The target is a lectin from Gallaecimonas.

Target sequence: MKPLVWMMPLVLAACALNPKPQPVTVDGFAKARFGDTLSTLKKAVGKPLYGGSDSAAQCQMLFENPDASQQFGLAFMVENGRFVRLDVDSPGYLSPGGIKVGDPLAKAEQVFAGRSETLPHKYQAGAQLLVVSDPAWQGKKLVFEAGADGLVRSWRLGVMPAVLYMERCG

Starting binder: SDAYRRALEALPPEVREELWKQREAARRSGGPLTPEARVDIFRSVIAEHGVNRTPEYEAALEAMRRGDWRFRP

Computed backbone of the complex, before any changes:
């Protein structure tokens, strides 16, 4: 008679399947803050970042994943020696306002009603951008990109003008 | 740059999307594009799709060579 002992492991396995998305705030992510130098940013992140350079490059992207062939997760833009923008293409992160990759763009339009603008994507027919501005954000902007299917595929947060760059550092 | 923006807007939608796709593939393999790489990809894509070279496209090539391609969405 062992049926009650066998039931306990199943509950624990279910809890491990859906890790919660990590929140991003208007000021940055975790200990990283917009305006940080490259060295301060690397220390604040506290784990390896990939794709960047130690040279005096005017613009560089630092990726959370060493193999970002299809999905990089989280990336940091350092322009003129300062952390100016972060980019997300994974559902593992929540934007200000609680939007994640895979959400309908319409959800973001409702959350940011009255303080956002929808624009066509200049390269991809049917794709759109939602550009969010808020007086409390000290000139920072939040930008969502959605495919023609109307689903958020990436978003970014940062200072002007860098947050509006369509092709990151190039 | 207005020249680069106008040249993009003049491309057929399928050519514009192919340009984006080839640039993304190149960035994945080699990081940020050099000005010369941007020019080479643009020229290659318009040639492959039979797009006529125009004064607007020539001005866009010069803007890309100068690094004058960053702009608003």

All structures and effects on binding described here were computed, not measured, and are best read as informed guesses.

The first mutant, Leu8→Arg, came out behind in the prediction. Leu8, in the binder's first helix, had rested against target Tyr123, and with arginine no reliable binding mode emerged. A positive charge probably suited that ring and the neighbouring target Lys122 poorly.

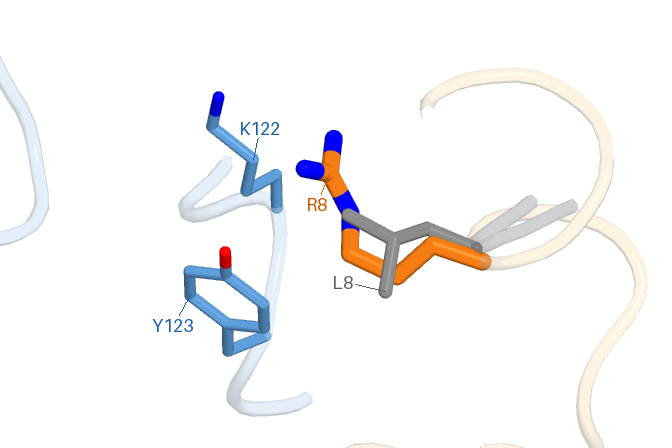
Leu8→Arg overlaid on the earlier pose near target Lys122 and Tyr123, with the old side chain gray, the new one orange and target residues blue. Here and below, any dashes link polar atoms that lie close in one sampled model; a bond that most other predictions lack is treated as absent in the text.

Pro73→Asp left predicted binding about the same. The binder's terminal proline had lain against target Leu119, Leu129, Leu164 and Met166, whereas aspartate only grazed Leu164. The contacts did not explain why leaving this hydrophobic patch cost so little.

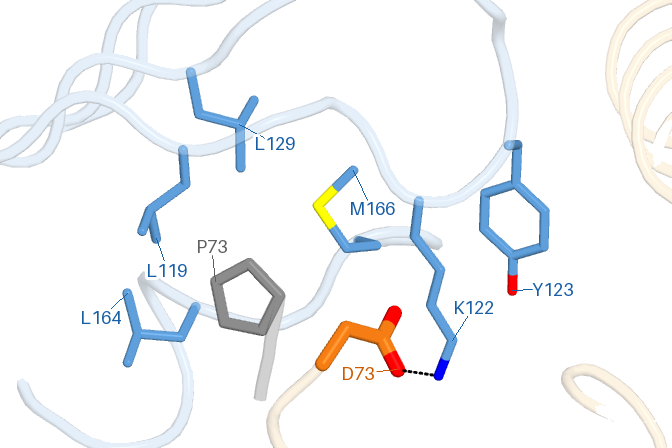
Pro73→Asp with target Leu119, Leu129, Leu164 and Met166.

With Glu17→Lys/Phe71→Met, predicted binding was weaker. Glu17, in the binder's second helix, had touched target Gln124 and formed a backbone hydrogen bond with Tyr123, while Phe71 in its tail had leaned on target Lys122. The mutant's placement was uncertain, and either edit could have been responsible.

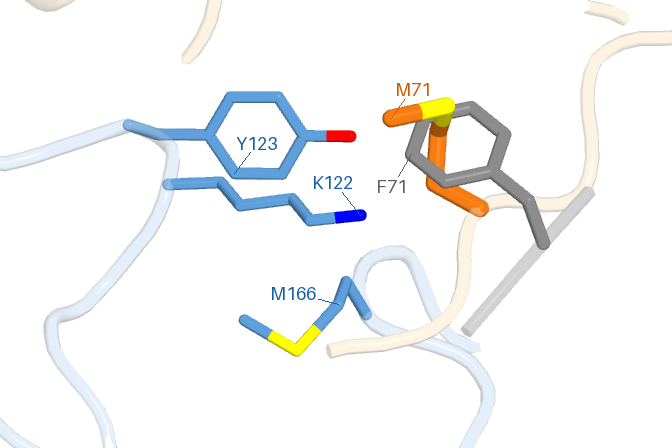
Phe71→Met near target Lys122, Tyr123 and Met166.

Phe71→Leu came out ahead in the prediction and became the working design. Instead of meeting target Lys122, leucine lay against Tyr123 and Met166 and bonded to the latter backbone to backbone. Binder Arg70 also gained a hydrogen bond to the backbone of target Arg168. The smaller side chain may have let the tail settle closer.

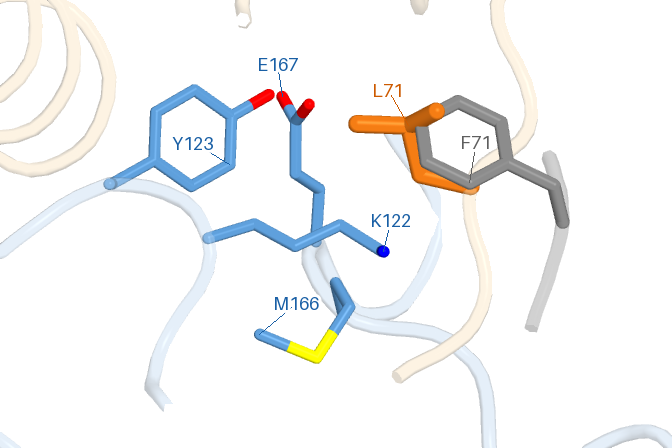
Phe71→Leu with target Lys122, Tyr123 and Met166.

Leu33→Glu fell far behind in the prediction. Leu33, in the loop after the binder's second helix, had touched target Gly170 and hydrogen-bonded to it through the backbone. The mutant had no dependable pose, perhaps because glutamate was repelled by target Glu167 and the carboxylate ending the modelled chain at Gly170.

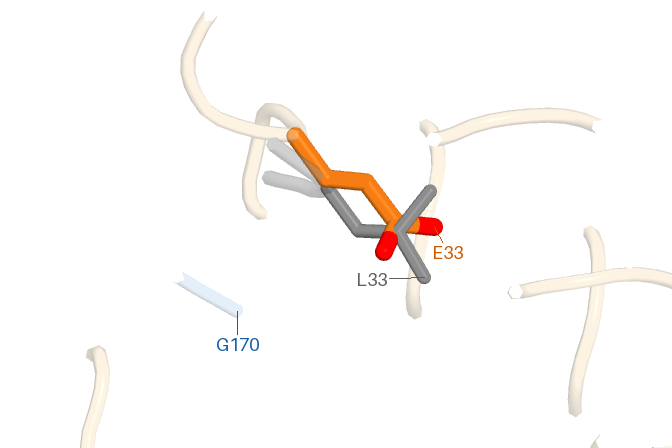
Leu33→Glu beside target Gly170.

Arg5→Asp strengthened predicted binding and was carried forward. Arginine had made no lasting contact from the first helix, but aspartate formed a salt bridge with target Lys122, and binder Leu8 now reached that lysine too. Matching the target's charge plausibly outweighed the loss of the hydrogen bonds just gained by binder Arg70 and Leu71.

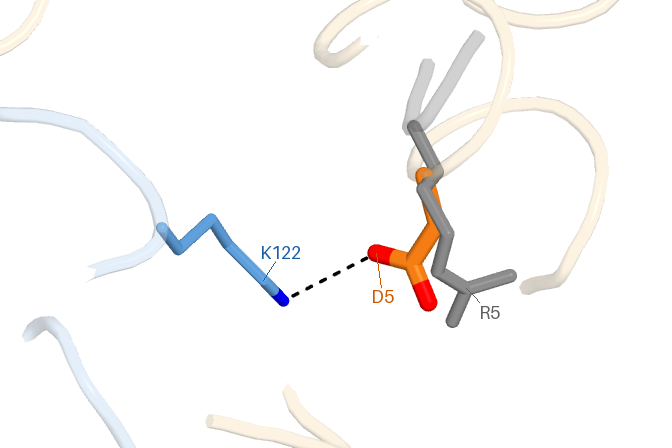
Arg5→Asp beside target Lys122.

Arg38→Lys made no real difference to the prediction. Either residue formed a salt bridge from the binder's third helix to target Glu167, suggesting that either positive group would serve.

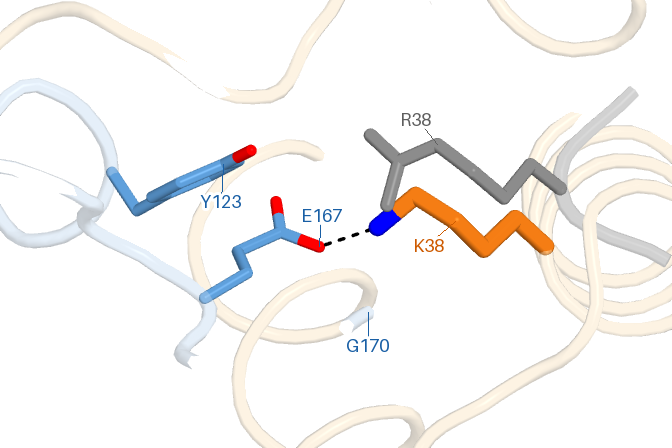
Arg38→Lys with target Tyr123, Glu167 and Gly170.

Leu71→Pro came out level in the prediction. In the working design, leucine by now only brushed target Leu164; proline met target Cys59, Tyr165 and Cys169 in a shifted pose. Binder Asp5 and Leu8 lost target Lys122 and Tyr4 lost its hydrogen bond to target Tyr123, so gains at the tail apparently offset losses at the first helix.

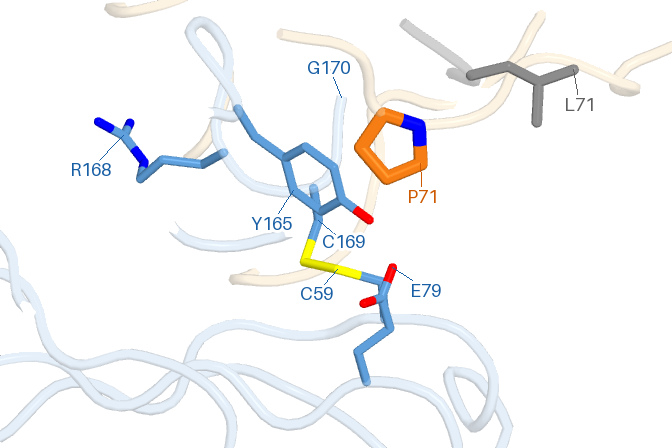
Leu71→Pro, with the old binder overlaid on the new pose, near target Cys59, Tyr165 and Cys169.

Predicted binding was much weaker for Leu8→Lys/Arg28→Tyr. Lys8 hydrogen-bonded to target Tyr123 and paired with Glu167, but put its charge near Lys122, where leucine had made nonpolar contact. On the second helix, Tyr28 lay against target Ala68, Phe72 and Arg168, giving up arginine's salt bridge to Asp89 and hydrogen bonds to the Ala68 and Gln70 backbone. The pose shifted, and both edits were plausible causes.

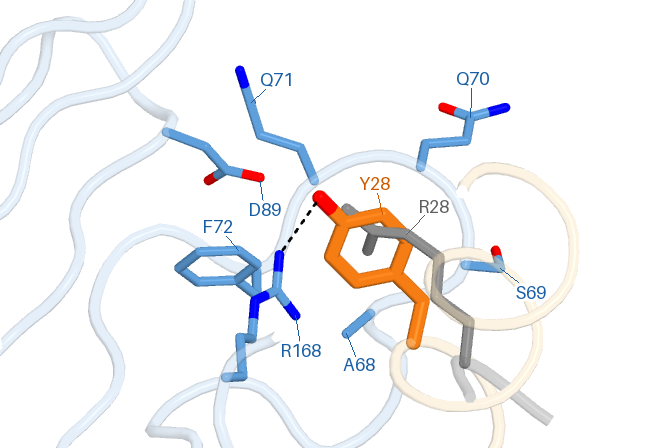
Arg28→Tyr among target Ala68, Gln70, Phe72, Asp89 and Arg168.

Leu19→Trp left the prediction essentially unchanged. The large ring reached from the second helix onto target Tyr123, which leucine had hardly met. However, the pose moved and binder Asp5 and Leu8 let go of target Lys122, possibly cancelling the benefit.

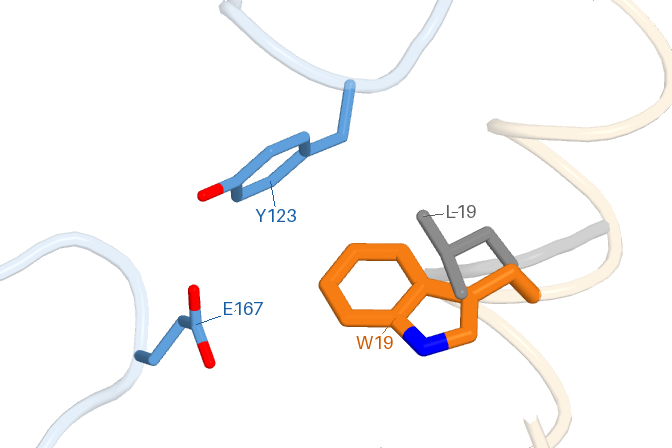
Leu19→Trp with target Tyr123 and Glu167.

Arg70→Pro/Pro73→Val came out behind in the prediction. Binder Arg70 had formed a salt bridge with target Glu79 and lain along Tyr165, while proline held no stable contact. Val73 kept only Leu164 of the target's hydrophobic patch and bonded to the Lys122 backbone. Losing the arginine may have loosened the tail, though neither edit was tested alone.

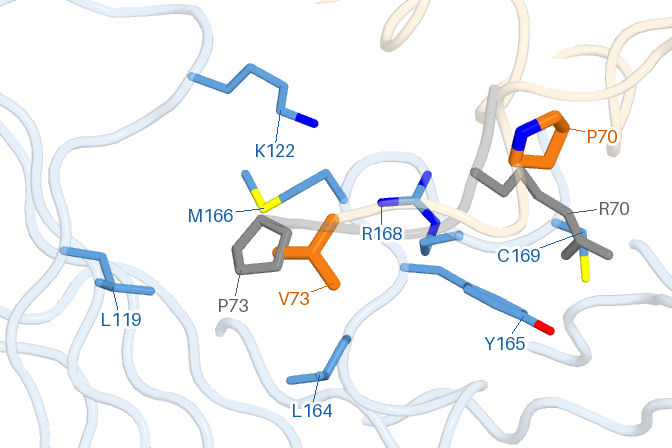
Arg70→Pro/Pro73→Val near target Lys122, Leu164 and Tyr165.

For Pro32→Lys, predicted binding held steady. Both residues touched target Cys169 and Gly170 from the binder's loop, so this contact did not seem to need the proline ring.

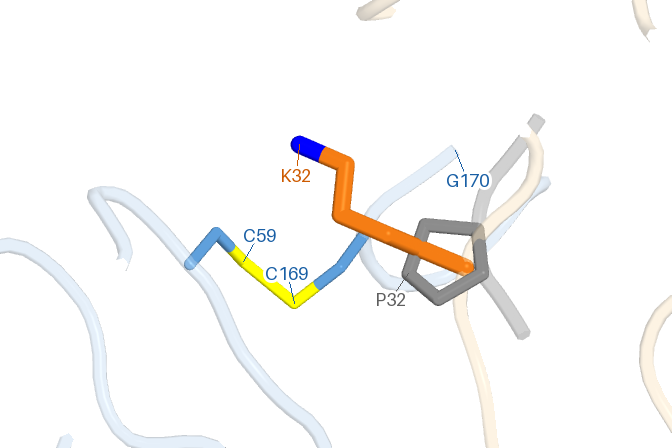
Pro32→Lys beside target Cys169 and Gly170.

Asp5→Thr/Leu8→Asn/Arg38→Glu came out far behind in the prediction, with no trustworthy pose. The edits removed the charged partner of target Lys122, made the contact with Lys122 and Tyr123 polar, and replaced the salt bridge to target Glu167 with a like charge. Their individual costs could not be separated.

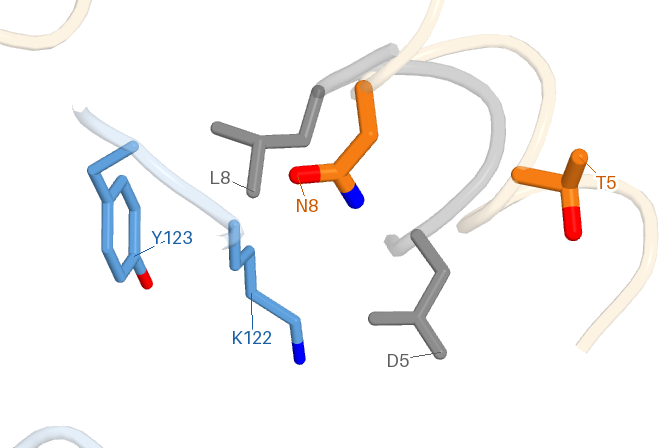
Asp5→Thr and Leu8→Asn overlaid on the earlier pose near target Lys122 and Tyr123.

Arg27→Lys weakened predicted binding. From the second helix, arginine had formed a salt bridge with target Glu167 and a hydrogen bond to the Gly170 backbone. Lysine still touched Gly170 but bonded only to the backbone of Glu167. Arginine's broad, branched tip was probably better at spanning these partners, so charge alone did not suffice.

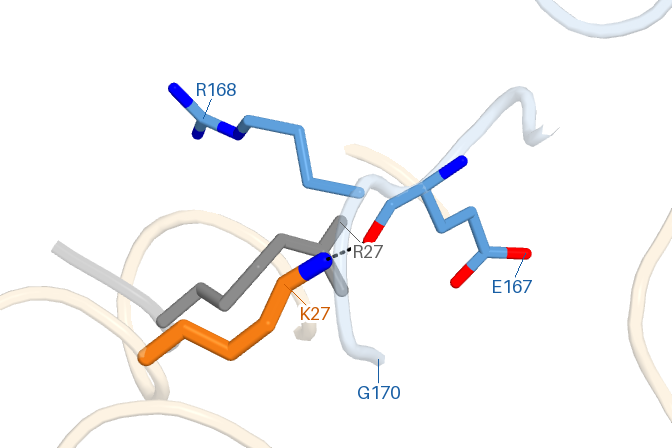
Arg27→Lys with target Glu167, Arg168 and Gly170.

Arg23→Leu/Ser29→Ala, both in the second helix, came out ahead in the prediction and became the working design. Position 23 traded a salt bridge to target Glu167 for nonpolar contact with Tyr123, which binder Leu19 now also met. Position 29 had no lasting contact in either form. Better burial of the tyrosine was a likely reason, though alanine may have helped by stabilizing the helix.

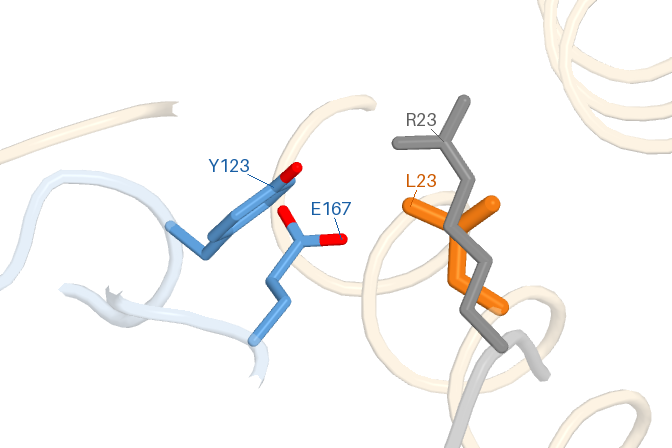
Arg23→Leu with target Tyr123 and Glu167.

Predicted binding dropped sharply with Arg16→Val/Leu23→Gln/Arg38→Val, and the binder could not be placed with confidence. Binder Arg16 and Leu23 had both lain against target Tyr123, and Arg38 had paired with target Glu167. Shorter or more polar cover for the ring, the lost charge, or both could have accounted for this.

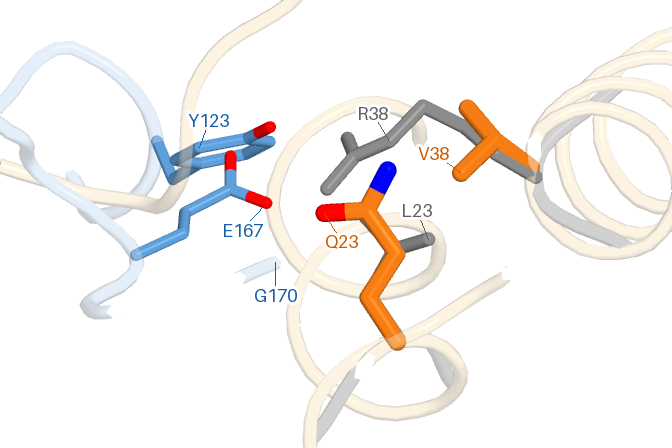
Leu23→Gln and Arg38→Val overlaid on the earlier pose near target Tyr123 and Glu167.

Arg27→Asn/Arg70→Val finished behind the working design in the prediction. Asn27 hydrogen-bonded to the backbone of target Glu167 and Gly170 but, like lysine earlier, lacked the salt bridge. Val70 only skimmed target Tyr165 and Arg168, where arginine had lain along the ring and bonded to the Arg168 backbone. Either shortened side chain could have mattered.

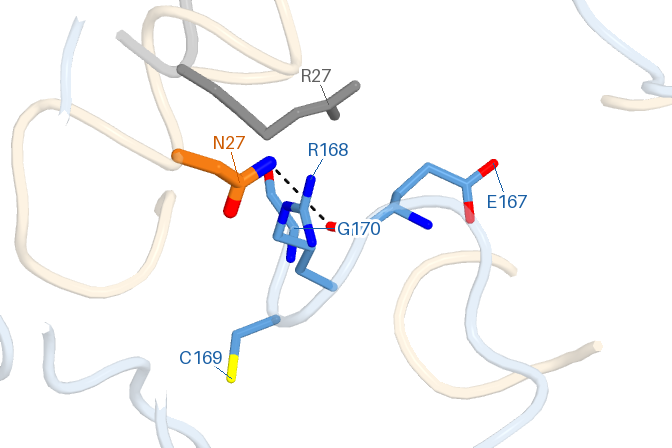
Arg27→Asn with target Glu167, Arg168 and Gly170.

Leu33→Lys/Arg53→Val/Pro73→Val gave stronger predicted binding and was kept. Val73 added Leu119 to proline's contacts with target Leu129, Leu164 and Met166, and formed a backbone hydrogen bond with Leu164. Binder Arg72 gained target Pro161 and Tyr165. Position 53, in a loop, stayed off the interface, and Lys33 lost its hold on target Gly170, suggesting that glutamate's charge had been the earlier problem there. A better-seated tail may have explained the gain, but no edit was isolated.

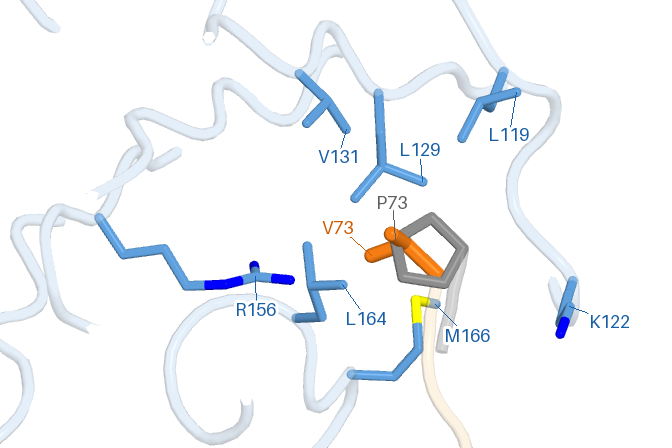
Pro73→Val with target Leu119, Leu129, Leu164 and Met166.

That mutant was the best design overall and came out far ahead of the start in the prediction, with a confidently modelled interface. It carried Arg5→Asp/Arg23→Leu/Ser29→Ala/Leu33→Lys/Arg53→Val/Phe71→Leu/Pro73→Val.

Final binder: SDAYDRALEALPPEVREELWKQLEAARRAGGPKTPEARVDIFRSVIAEHGVNVTPEYEAALEAMRRGDWRLRV

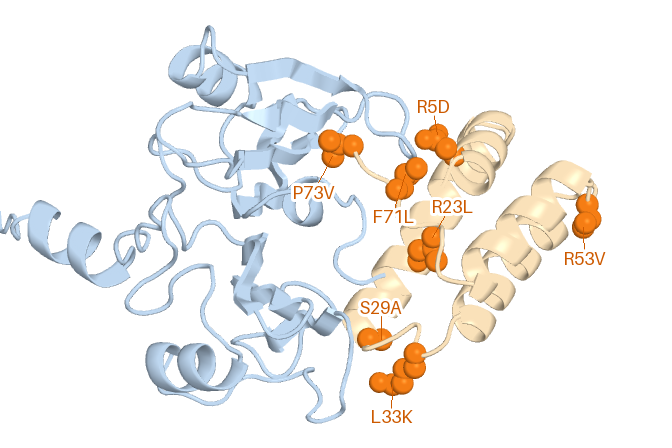
The whole final complex, with the target pale blue, the binder pale orange and side chains differing from the start as orange spheres.

The predictions favored a binder that surrounded target Tyr123 with nonpolar surface and offered an acid to Lys122. Binder Tyr4, Leu8, Arg16, Leu19 and Trp20 supplied the cover, and Asp5 the charge. Leucine at 23 was part of a gain, although its own contact did not persist in the final model. Trp20 also met target His121 and Gln124 but was never varied.

Along the second helix, the predictions favored arginine at 27, against target Glu167 and Gly170. The best design also kept Glu24 opposite target Arg168, and Arg28 opposite target Asp89 and the backbone of Ala68 and Gln70. In the tail, they favored leucine over phenylalanine at 71, with proline comparable, and retained Arg70 against target Glu79 and Tyr165. Valine at 73 fitted the target's Leu119, Leu129, Leu164 and Met166 patch, though aspartate's neutral result left the need for a hydrophobic residue there uncertain.

The clearest things to avoid, by prediction, were arginine at binder position 8, lysine at 27 and glutamate at 33. Other polar residues at 8, loss of the positive charge at 38 and replacement of Arg28 or Arg70 also accompanied weaker predicted binding, but only in combination with other edits.